# A nanobody against an actinomycete S-adenosylmethionine tRNA ribosyltransferase

The surface this nanobody covers is the end of a helix, the loop that follows it and the nearby tail of the target chain. The target is S-adenosylmethionine tRNA ribosyltransferase from Actinomycetes, possibly just one domain of it. All structures and binding effects described here are predicted, and none has been measured.

Target sequence: MADQEERTVRRLERAILELLERQRPDATICPSDAARAAHEGDDDGWRDLMEPARRAAGRLAEAGEVTVTQRGRPVDPATARGPVRIGRAR

Starting nanobody: QVQLQESGGGLVQAGGSLRLSCAASGNDFSIRRMGWYRQAPGKEREFVAAIMAQGRTDYADSVKGRFTISRDNAKNTVYLQMNSLKPEDTAVYYCASGNGNYWGQGTQVTVSS

Computed backbone of the complex, before any changes:
């Protein structure tokens, strides 16, 4: 179970980085963009990927690879309440 | 946990060159942003250069064209090649990993006129 959760989070990390690569340097995405991109299927199952997507964003932010913001301010996505944005790090 | 050790600092005349190294230990060097910062006496620490896990680099305007950051993932090491040094580059240079959550002890660079 933990191995599948880890594989899922790593898949979402890759999705985040790939989505940002396709954007302008100053553009942002949200965790649901990554969840939808990583989900296989035409159903609402992407919703089950929201928690892992926020974890993936947090791990990438700790590694310095992305920024996670709320109302333009850096936040920890694990503890922030409400929508967050994910952007390229400088 | 990540541990960082800088080396290569010293005294150099203006116009000269130095190469700084930062040896990293701990997990996941190859997936982490690495950066160089510097702090001159009486000033705040300022960004100098960064290199992302996939190789994208960024530089402070004051060092563009003179400094080059690079990484060797096989050696868990990041470098800062500093050319055309100026007295205003005098500072303690710090290596950082991630989003600024791990720092080395710093290495002194002194550029004499």
């Amino acid at each position: 179970m933990a191995d599948q959760e880890e594989r899922t989070v790593r898949r979402l990390e890759r999705a985040i980085l790939e989505l940002l690569e396709r954007q302008r340097p100053d553009a942002t995405i949200c965790p649901s963009d990554a969840a939808r991109a990583a989900h296989e299927g035409d159903d609402d199952g992407w919703r089950d990927l929201m928690e892992p997507a926020r974890r993936a964003a947090g791990r990438l932010a700790e590694a310095g690879e992305v920024t996670v913001t709320q109302r333009g301010r850096p936040v920890d996505p694990a503890t922030a309440r409400g929508p967050v944005r994910i952007g390229r790090a400088r | 946990q990540v541990q960082l050790q800088e080396s290569g600092g010293g005294l150099v005349q203006a116009g000269g060159s130095l190469r700084l190294s930062c040896a990293a230990s701990g997990n996941d060097f190859s997936i982490r942003r690495m950066g160089w910062y510097r702090q001159a006496p009486g000033k705040e620490r300022e960004f100098v250069a960064a290199i992302m896990a996939q190789g994208r680099t960024d530089y402070a305007d004051s060092v563009k064209g003179r400094f080059t950051i690079s990484r060797d993932n096989a050696k868990n090491t990041v470098y800062l090649q500093m050319n055309s040094l100026k007295p205003e580059d005098t500072a303690v240079y710090y290596c950082a990993s991630g989003n600024g959550n791990y720092w080395g002890q710093g290495t002194q660079v002194t550029v004499s006129s």

Residues are numbered sequentially along each chain, without an antibody numbering scheme. On the target, Ala61, Glu62 and Ala63 finish the helix, Gly64 and Glu65 lie in the loop, and Ala89 and Arg90 end the chain. Each design makes one substitution in the nanobody and is compared with the parent, the best design up to that point.

## The tip of CDR2

What happens when Gln54, a CDR2 residue that only grazes the target's Leu17 and Glu21, is changed to Gly? The modelled interaction gets stronger, and this design becomes the parent. Gly54 makes no lasting contact, so new contacts do not explain the gain. Glycine may simply let the loop turn more easily.

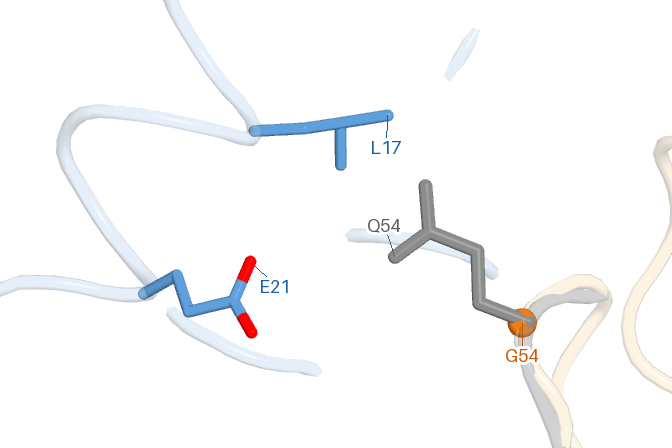
Gln54 to Gly near the target's Leu17 and Glu21, with the old side chain in gray, the new one in orange and target residues in blue. In every panel, a dashed line is a polar contact in that particular model; the description keeps to bonds found in a majority of the models.

Next door, Ala53 hydrogen-bonds through its backbone to the target's Glu65. How does Ala53 to Lys fare? The modelled interface deteriorates, so alanine stays. Lysine keeps the backbone bond and lies against Glu65 but forms no salt bridge, and may pay for confining a long, charged side chain with little return.

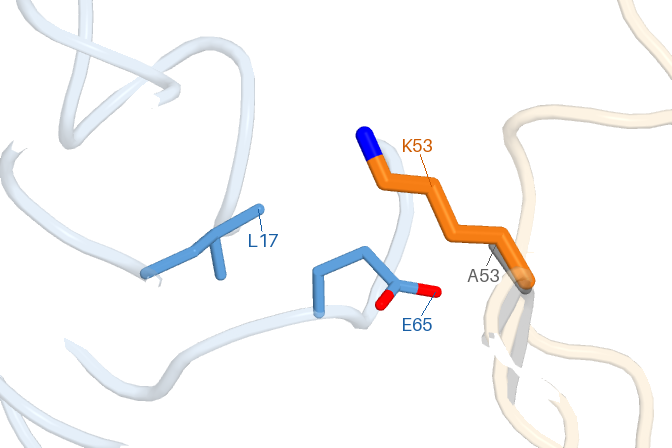
Ala53 to Lys, with the target's Leu17 and Glu65.

## Contacts from the helix end to the tail

Arg33 in CDR1 makes backbone hydrogen bonds with the target's Ala63 and Glu65, rests on Gly64 and hydrogen-bonds to the backbone of Arg90. What does Arg33 to Thr do? The modelled interaction gets far weaker, and the substitution is dropped. No reliable binding arrangement emerges, probably because threonine cannot reach from the loop to the tail.

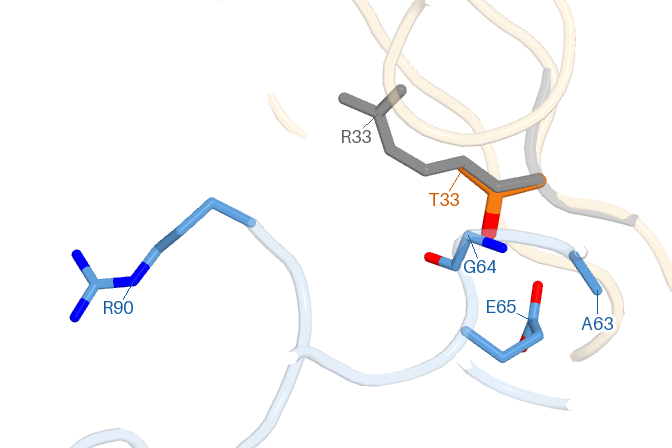
Arg33 to Thr, laid onto the parent's pose, with the target's Ala63, Gly64, Glu65 and Arg90.

Asp58 in CDR2 forms a salt bridge with the target's Arg90 in the starting design, but only brushes it in this parent. What follows from Asp58 to Gly? The modelled interaction gets weaker, and aspartate is kept. Glycine has no persistent contact, suggesting that even a loosely placed negative charge near Arg90 helps.

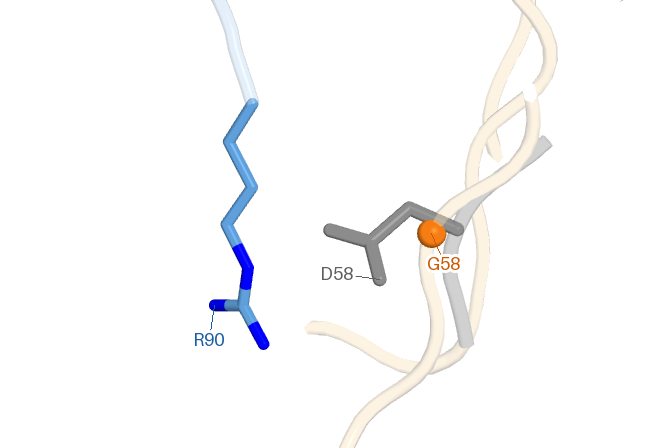
Asp58 to Gly, with the target's Arg90.

Arg56 in CDR2 hydrogen-bonds to the backbone of the target's Ala89, while sitting near the like charge of its Arg88. How does the interface respond to Arg56 to Ser? It deteriorates sharply in the model, leaving the parent in place. The nanobody has no dependable placement, so arginine's reach to the tail seems to outweigh any repulsion.

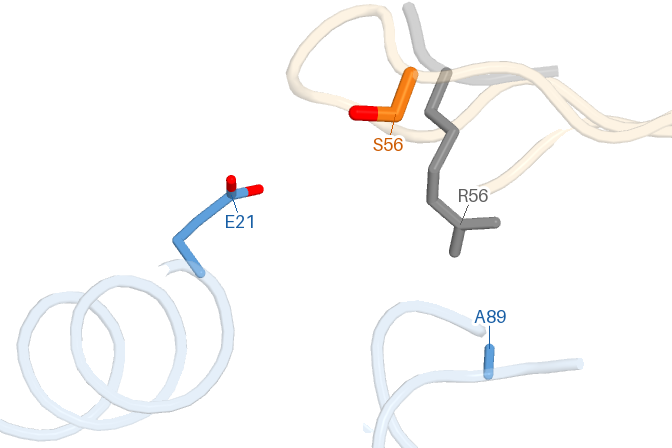
Arg56 to Ser, with the target's Glu21 and Ala89.

Arg32 in CDR1 forms a salt bridge with the target's Glu62, hydrogen-bonds to that residue's backbone and leans on Ala63. What is the effect of Arg32 to Leu? A far weaker modelled interaction results, and arginine remains. The complex cannot be placed with confidence, plausibly because leucine offers neither charge nor side-chain hydrogen bonds to this acidic helix end.

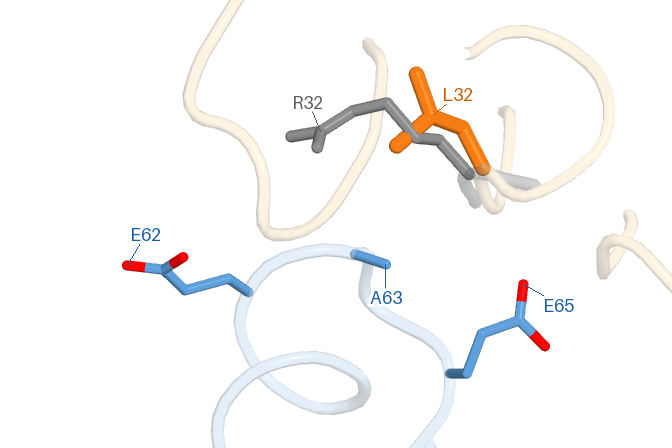
Arg32 to Leu, with the target's Glu62, Ala63 and Glu65.

Asn101 in CDR3 also hydrogen-bonds to the target's Glu62. What comes of Asn101 to Arg? The modelled interface deteriorates, and the parent stands. Arg101 holds no steady contact. Elsewhere in the nanobody, Arg32 loses its bond to the Glu62 backbone, while Met52 gains contact with the target's Arg90. A second arginine may disturb a site that Arg32 already serves.

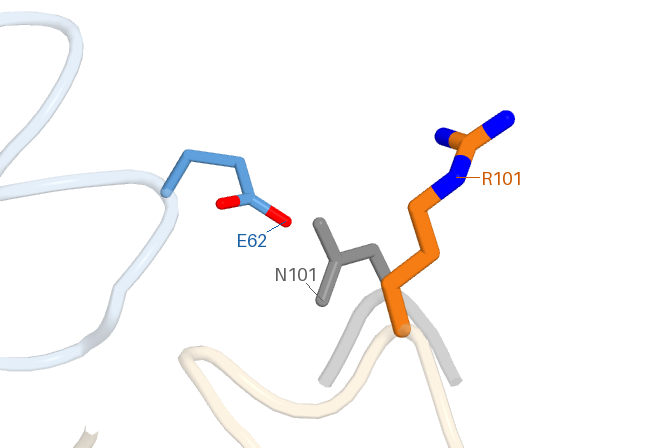
Asn101 to Arg, with the target's Glu62.

## CDR2 between the loop and the tail

Met52 in CDR2 lies against the target's Glu65 and Ala89. Where does Met52 to Leu lead? The modelled interaction is essentially unchanged, and methionine is retained. Leucine touches Glu65 but not Ala89, so a side chain of similar bulk appears to be enough.

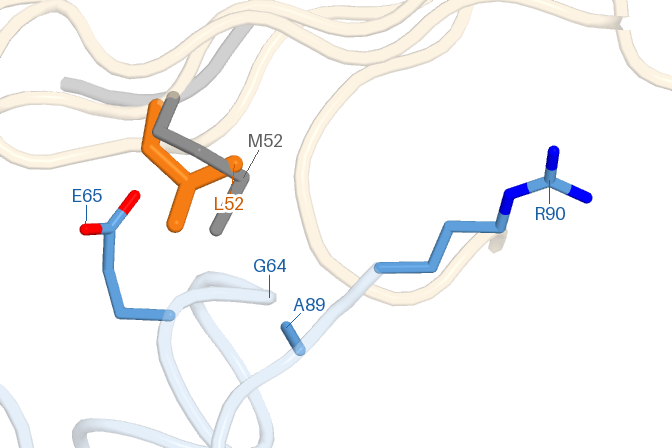
Met52 to Leu, with the target's Gly64, Glu65, Ala89 and Arg90.

And Met52 to Asn, starting from the same contacts with Glu65 and Ala89? The modelled interaction gets much weaker, so this design is set aside. It yields no trustworthy arrangement, perhaps because the smaller asparagine offers too little surface to fill the space.

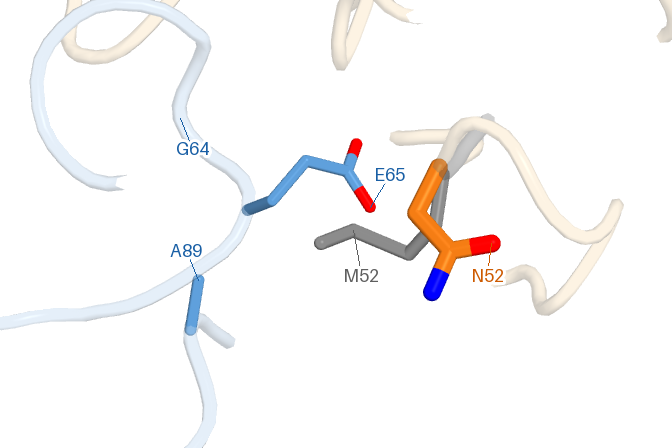
Met52 to Asn, laid onto the parent's pose, with the target's Gly64, Glu65 and Ala89.

Ala50 in CDR2 makes only glancing contact with the target's Arg90. What does Ala50 to Leu bring? The modelled interface deteriorates severely, and alanine stays. No convincing complex forms, and a likely reason is that leucine crowds the space Arg90 occupies.

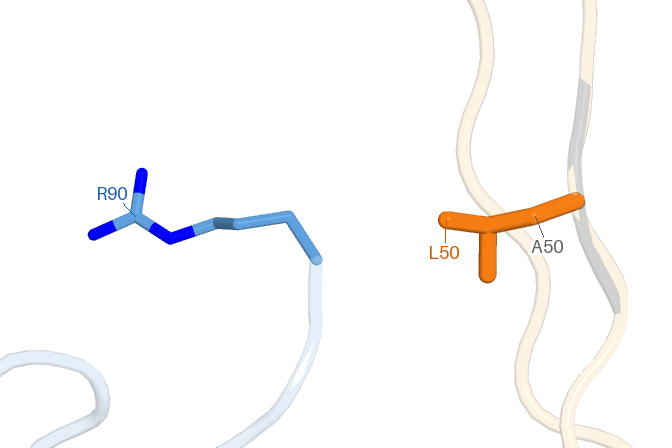
Ala50 to Leu, laid onto the parent's pose, with the target's Arg90.

## The CDR1 edge

Ile31 in CDR1 lightly touches the target's Ala63 and Glu65. How does Ile31 to Leu compare? The modelled interface improves, and this design, which also carries Gly54, becomes the parent. Leucine keeps those light contacts and also grazes the target's Arg10 in a helix, while the nanobody's Arg32 loses its bond to the Glu62 backbone. These shifts hardly explain the gain, though leucine's different branching may fit the edge better.

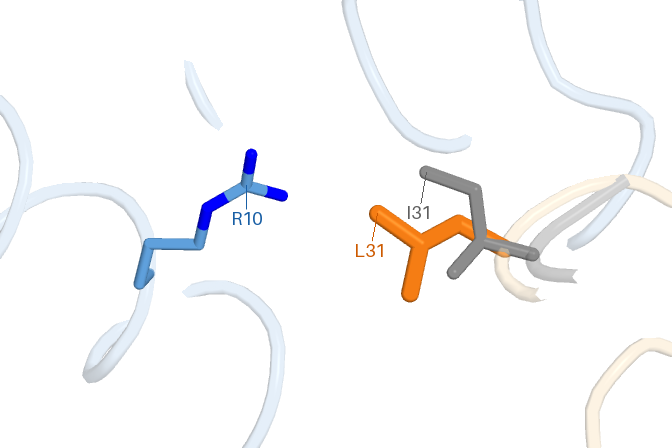
Ile31 to Leu, with the target's Arg10.

## Around Glu65 and Arg90

In this parent, Asp58 rests against the target's Arg90 and forms a salt bridge with it. What happens with Asp58 to Glu? The modelled interaction gets weaker, so aspartate is kept. Glutamate still touches Arg90 but loses the salt bridge, although the nanobody's Met52 regains contact with the target's Ala89. Taken with the glycine result, this suggests that both the charge and its placement matter.

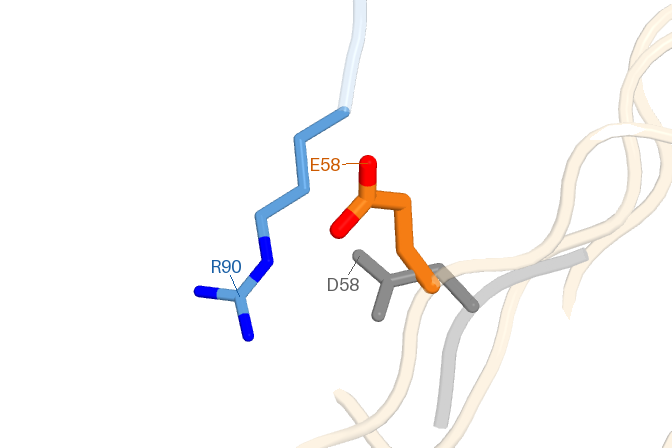
Asp58 to Glu, with the target's Arg90.

The parent's Met52 now lies against just Glu65 on the target. What does Met52 to His change? The modelled interface holds about level, and methionine remains. Histidine contacts Glu65 and Ala89 and hydrogen-bonds to Glu65 and the Arg90 backbone, bonds that may only repay the cost of shedding water. Since leucine and histidine are tolerated and asparagine is not, bulk seems to matter more than polarity.

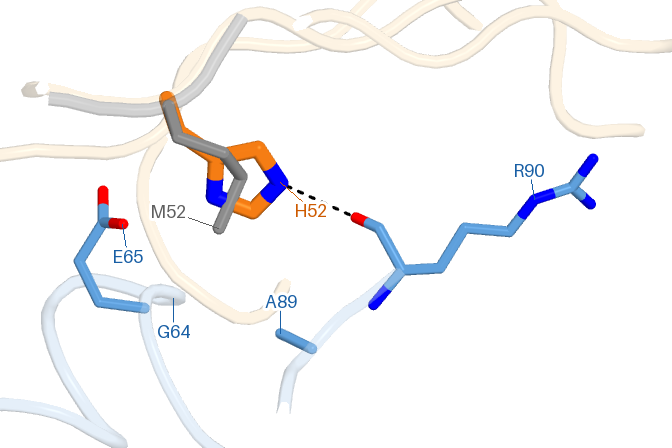
Met52 to His, with the target's Gly64, Glu65, Ala89 and Arg90.

Arg33 still links the target's Ala63, Gly64 and Glu65 with the backbone of Arg90. How does Arg33 to Ala turn out? The modelled interaction gets far weaker, and the parent is unchanged. No credible placement is found. Alanine could in principle make the same backbone bonds, which points to the arginine side chain as what holds the arrangement together.

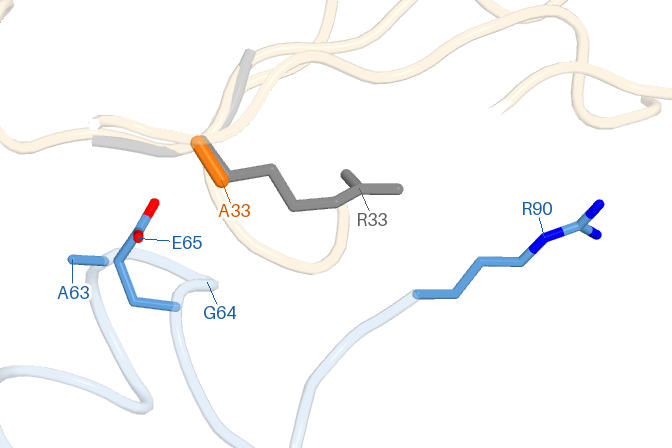
Arg33 to Ala, laid onto the parent's pose, with the target's Ala63, Gly64, Glu65 and Arg90.

Tyr59 in CDR2 hydrogen-bonds through its backbone to the target's Arg90. What results from Tyr59 to Asn? The modelled interaction stays much the same, and tyrosine is retained. Asparagine preserves the backbone bond, so the ring apparently adds little to the interface.

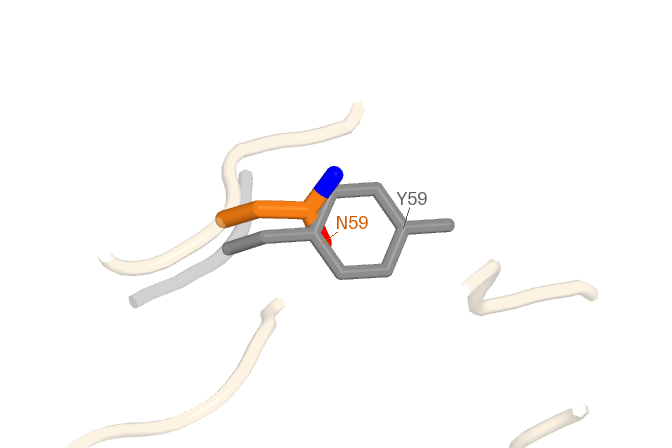
Tyr59 to Asn, with no target residue close enough to be drawn.

What about Arg33 to Asn, at the residue that joins the target's Ala63, Gly64 and Glu65 to Arg90? The modelled interface deteriorates greatly, and arginine stays. Again the binding arrangement is unresolved. Asparagine can donate hydrogen bonds but, like threonine and alanine, lacks the length and positive charge that this position seems to need.

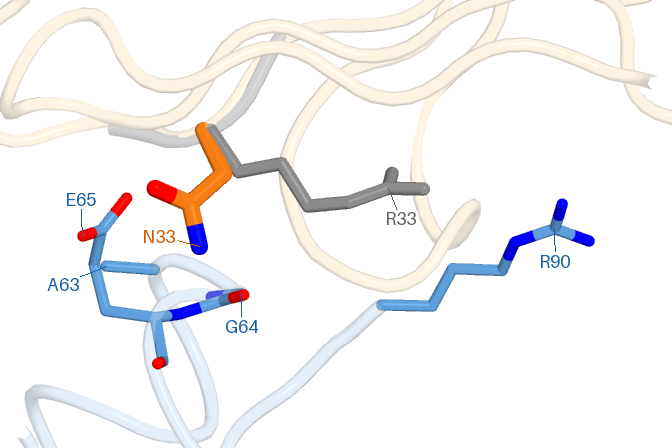
Arg33 to Asn, laid onto the parent's pose, with the target's Ala63, Gly64, Glu65 and Arg90.

## The whole interface

The best design carries Gln54 to Gly and Ile31 to Leu. Its modelled interaction is far stronger than that of the starting nanobody, although confidence in the predicted interface is only moderate.

Final nanobody: QVQLQESGGGLVQAGGSLRLSCAASGNDFSLRRMGWYRQAPGKEREFVAAIMAGGRTDYADSVKGRFTISRDNAKNTVYLQMNSLKPEDTAVYYCASGNGNYWGQGTQVTVSS

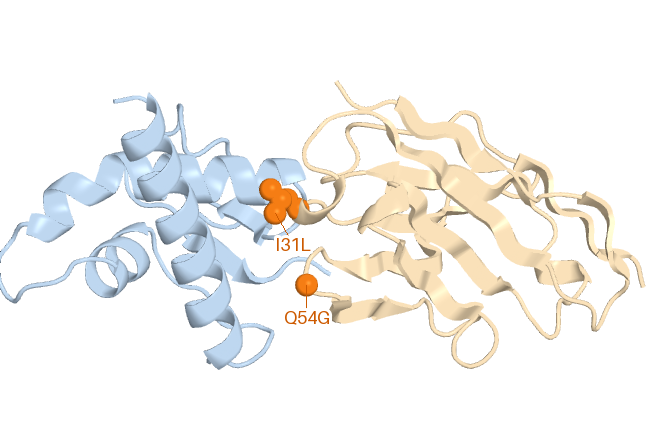
The final complex, with the target in pale blue, the nanobody in pale orange and the side chains that differ from the start as orange spheres.

The predictions favor a binder that holds the target's helix end, loop and tail together. Three nanobody arginines appear to carry the interface: Arg32 pairs with Glu62, Arg33 spans from the Ala63 to Glu65 stretch to Arg90, and Arg56 reaches the Ala89 backbone. Every shorter, uncharged replacement tried at these positions makes the modelled interaction far weaker.

Around the target's Arg90, the predictions favor aspartate at nanobody position 58 and a small residue at 50. Position 52, against the target's Glu65, suits a fairly bulky side chain such as methionine, leucine or histidine, but not asparagine. Position 59 binds through its backbone and accepts tyrosine or asparagine. The nanobody's Phe47 and Asn99 contact Arg90 and Glu62 respectively, but are untested.

The predicted gains come at lightly touching edge positions, with leucine at 31 and glycine at 54. The predictions argue against shortening the arginines, enlarging Ala50, removing or lengthening the acid at 58, and adding positive charge at 53 or 101 merely because a target glutamate is near.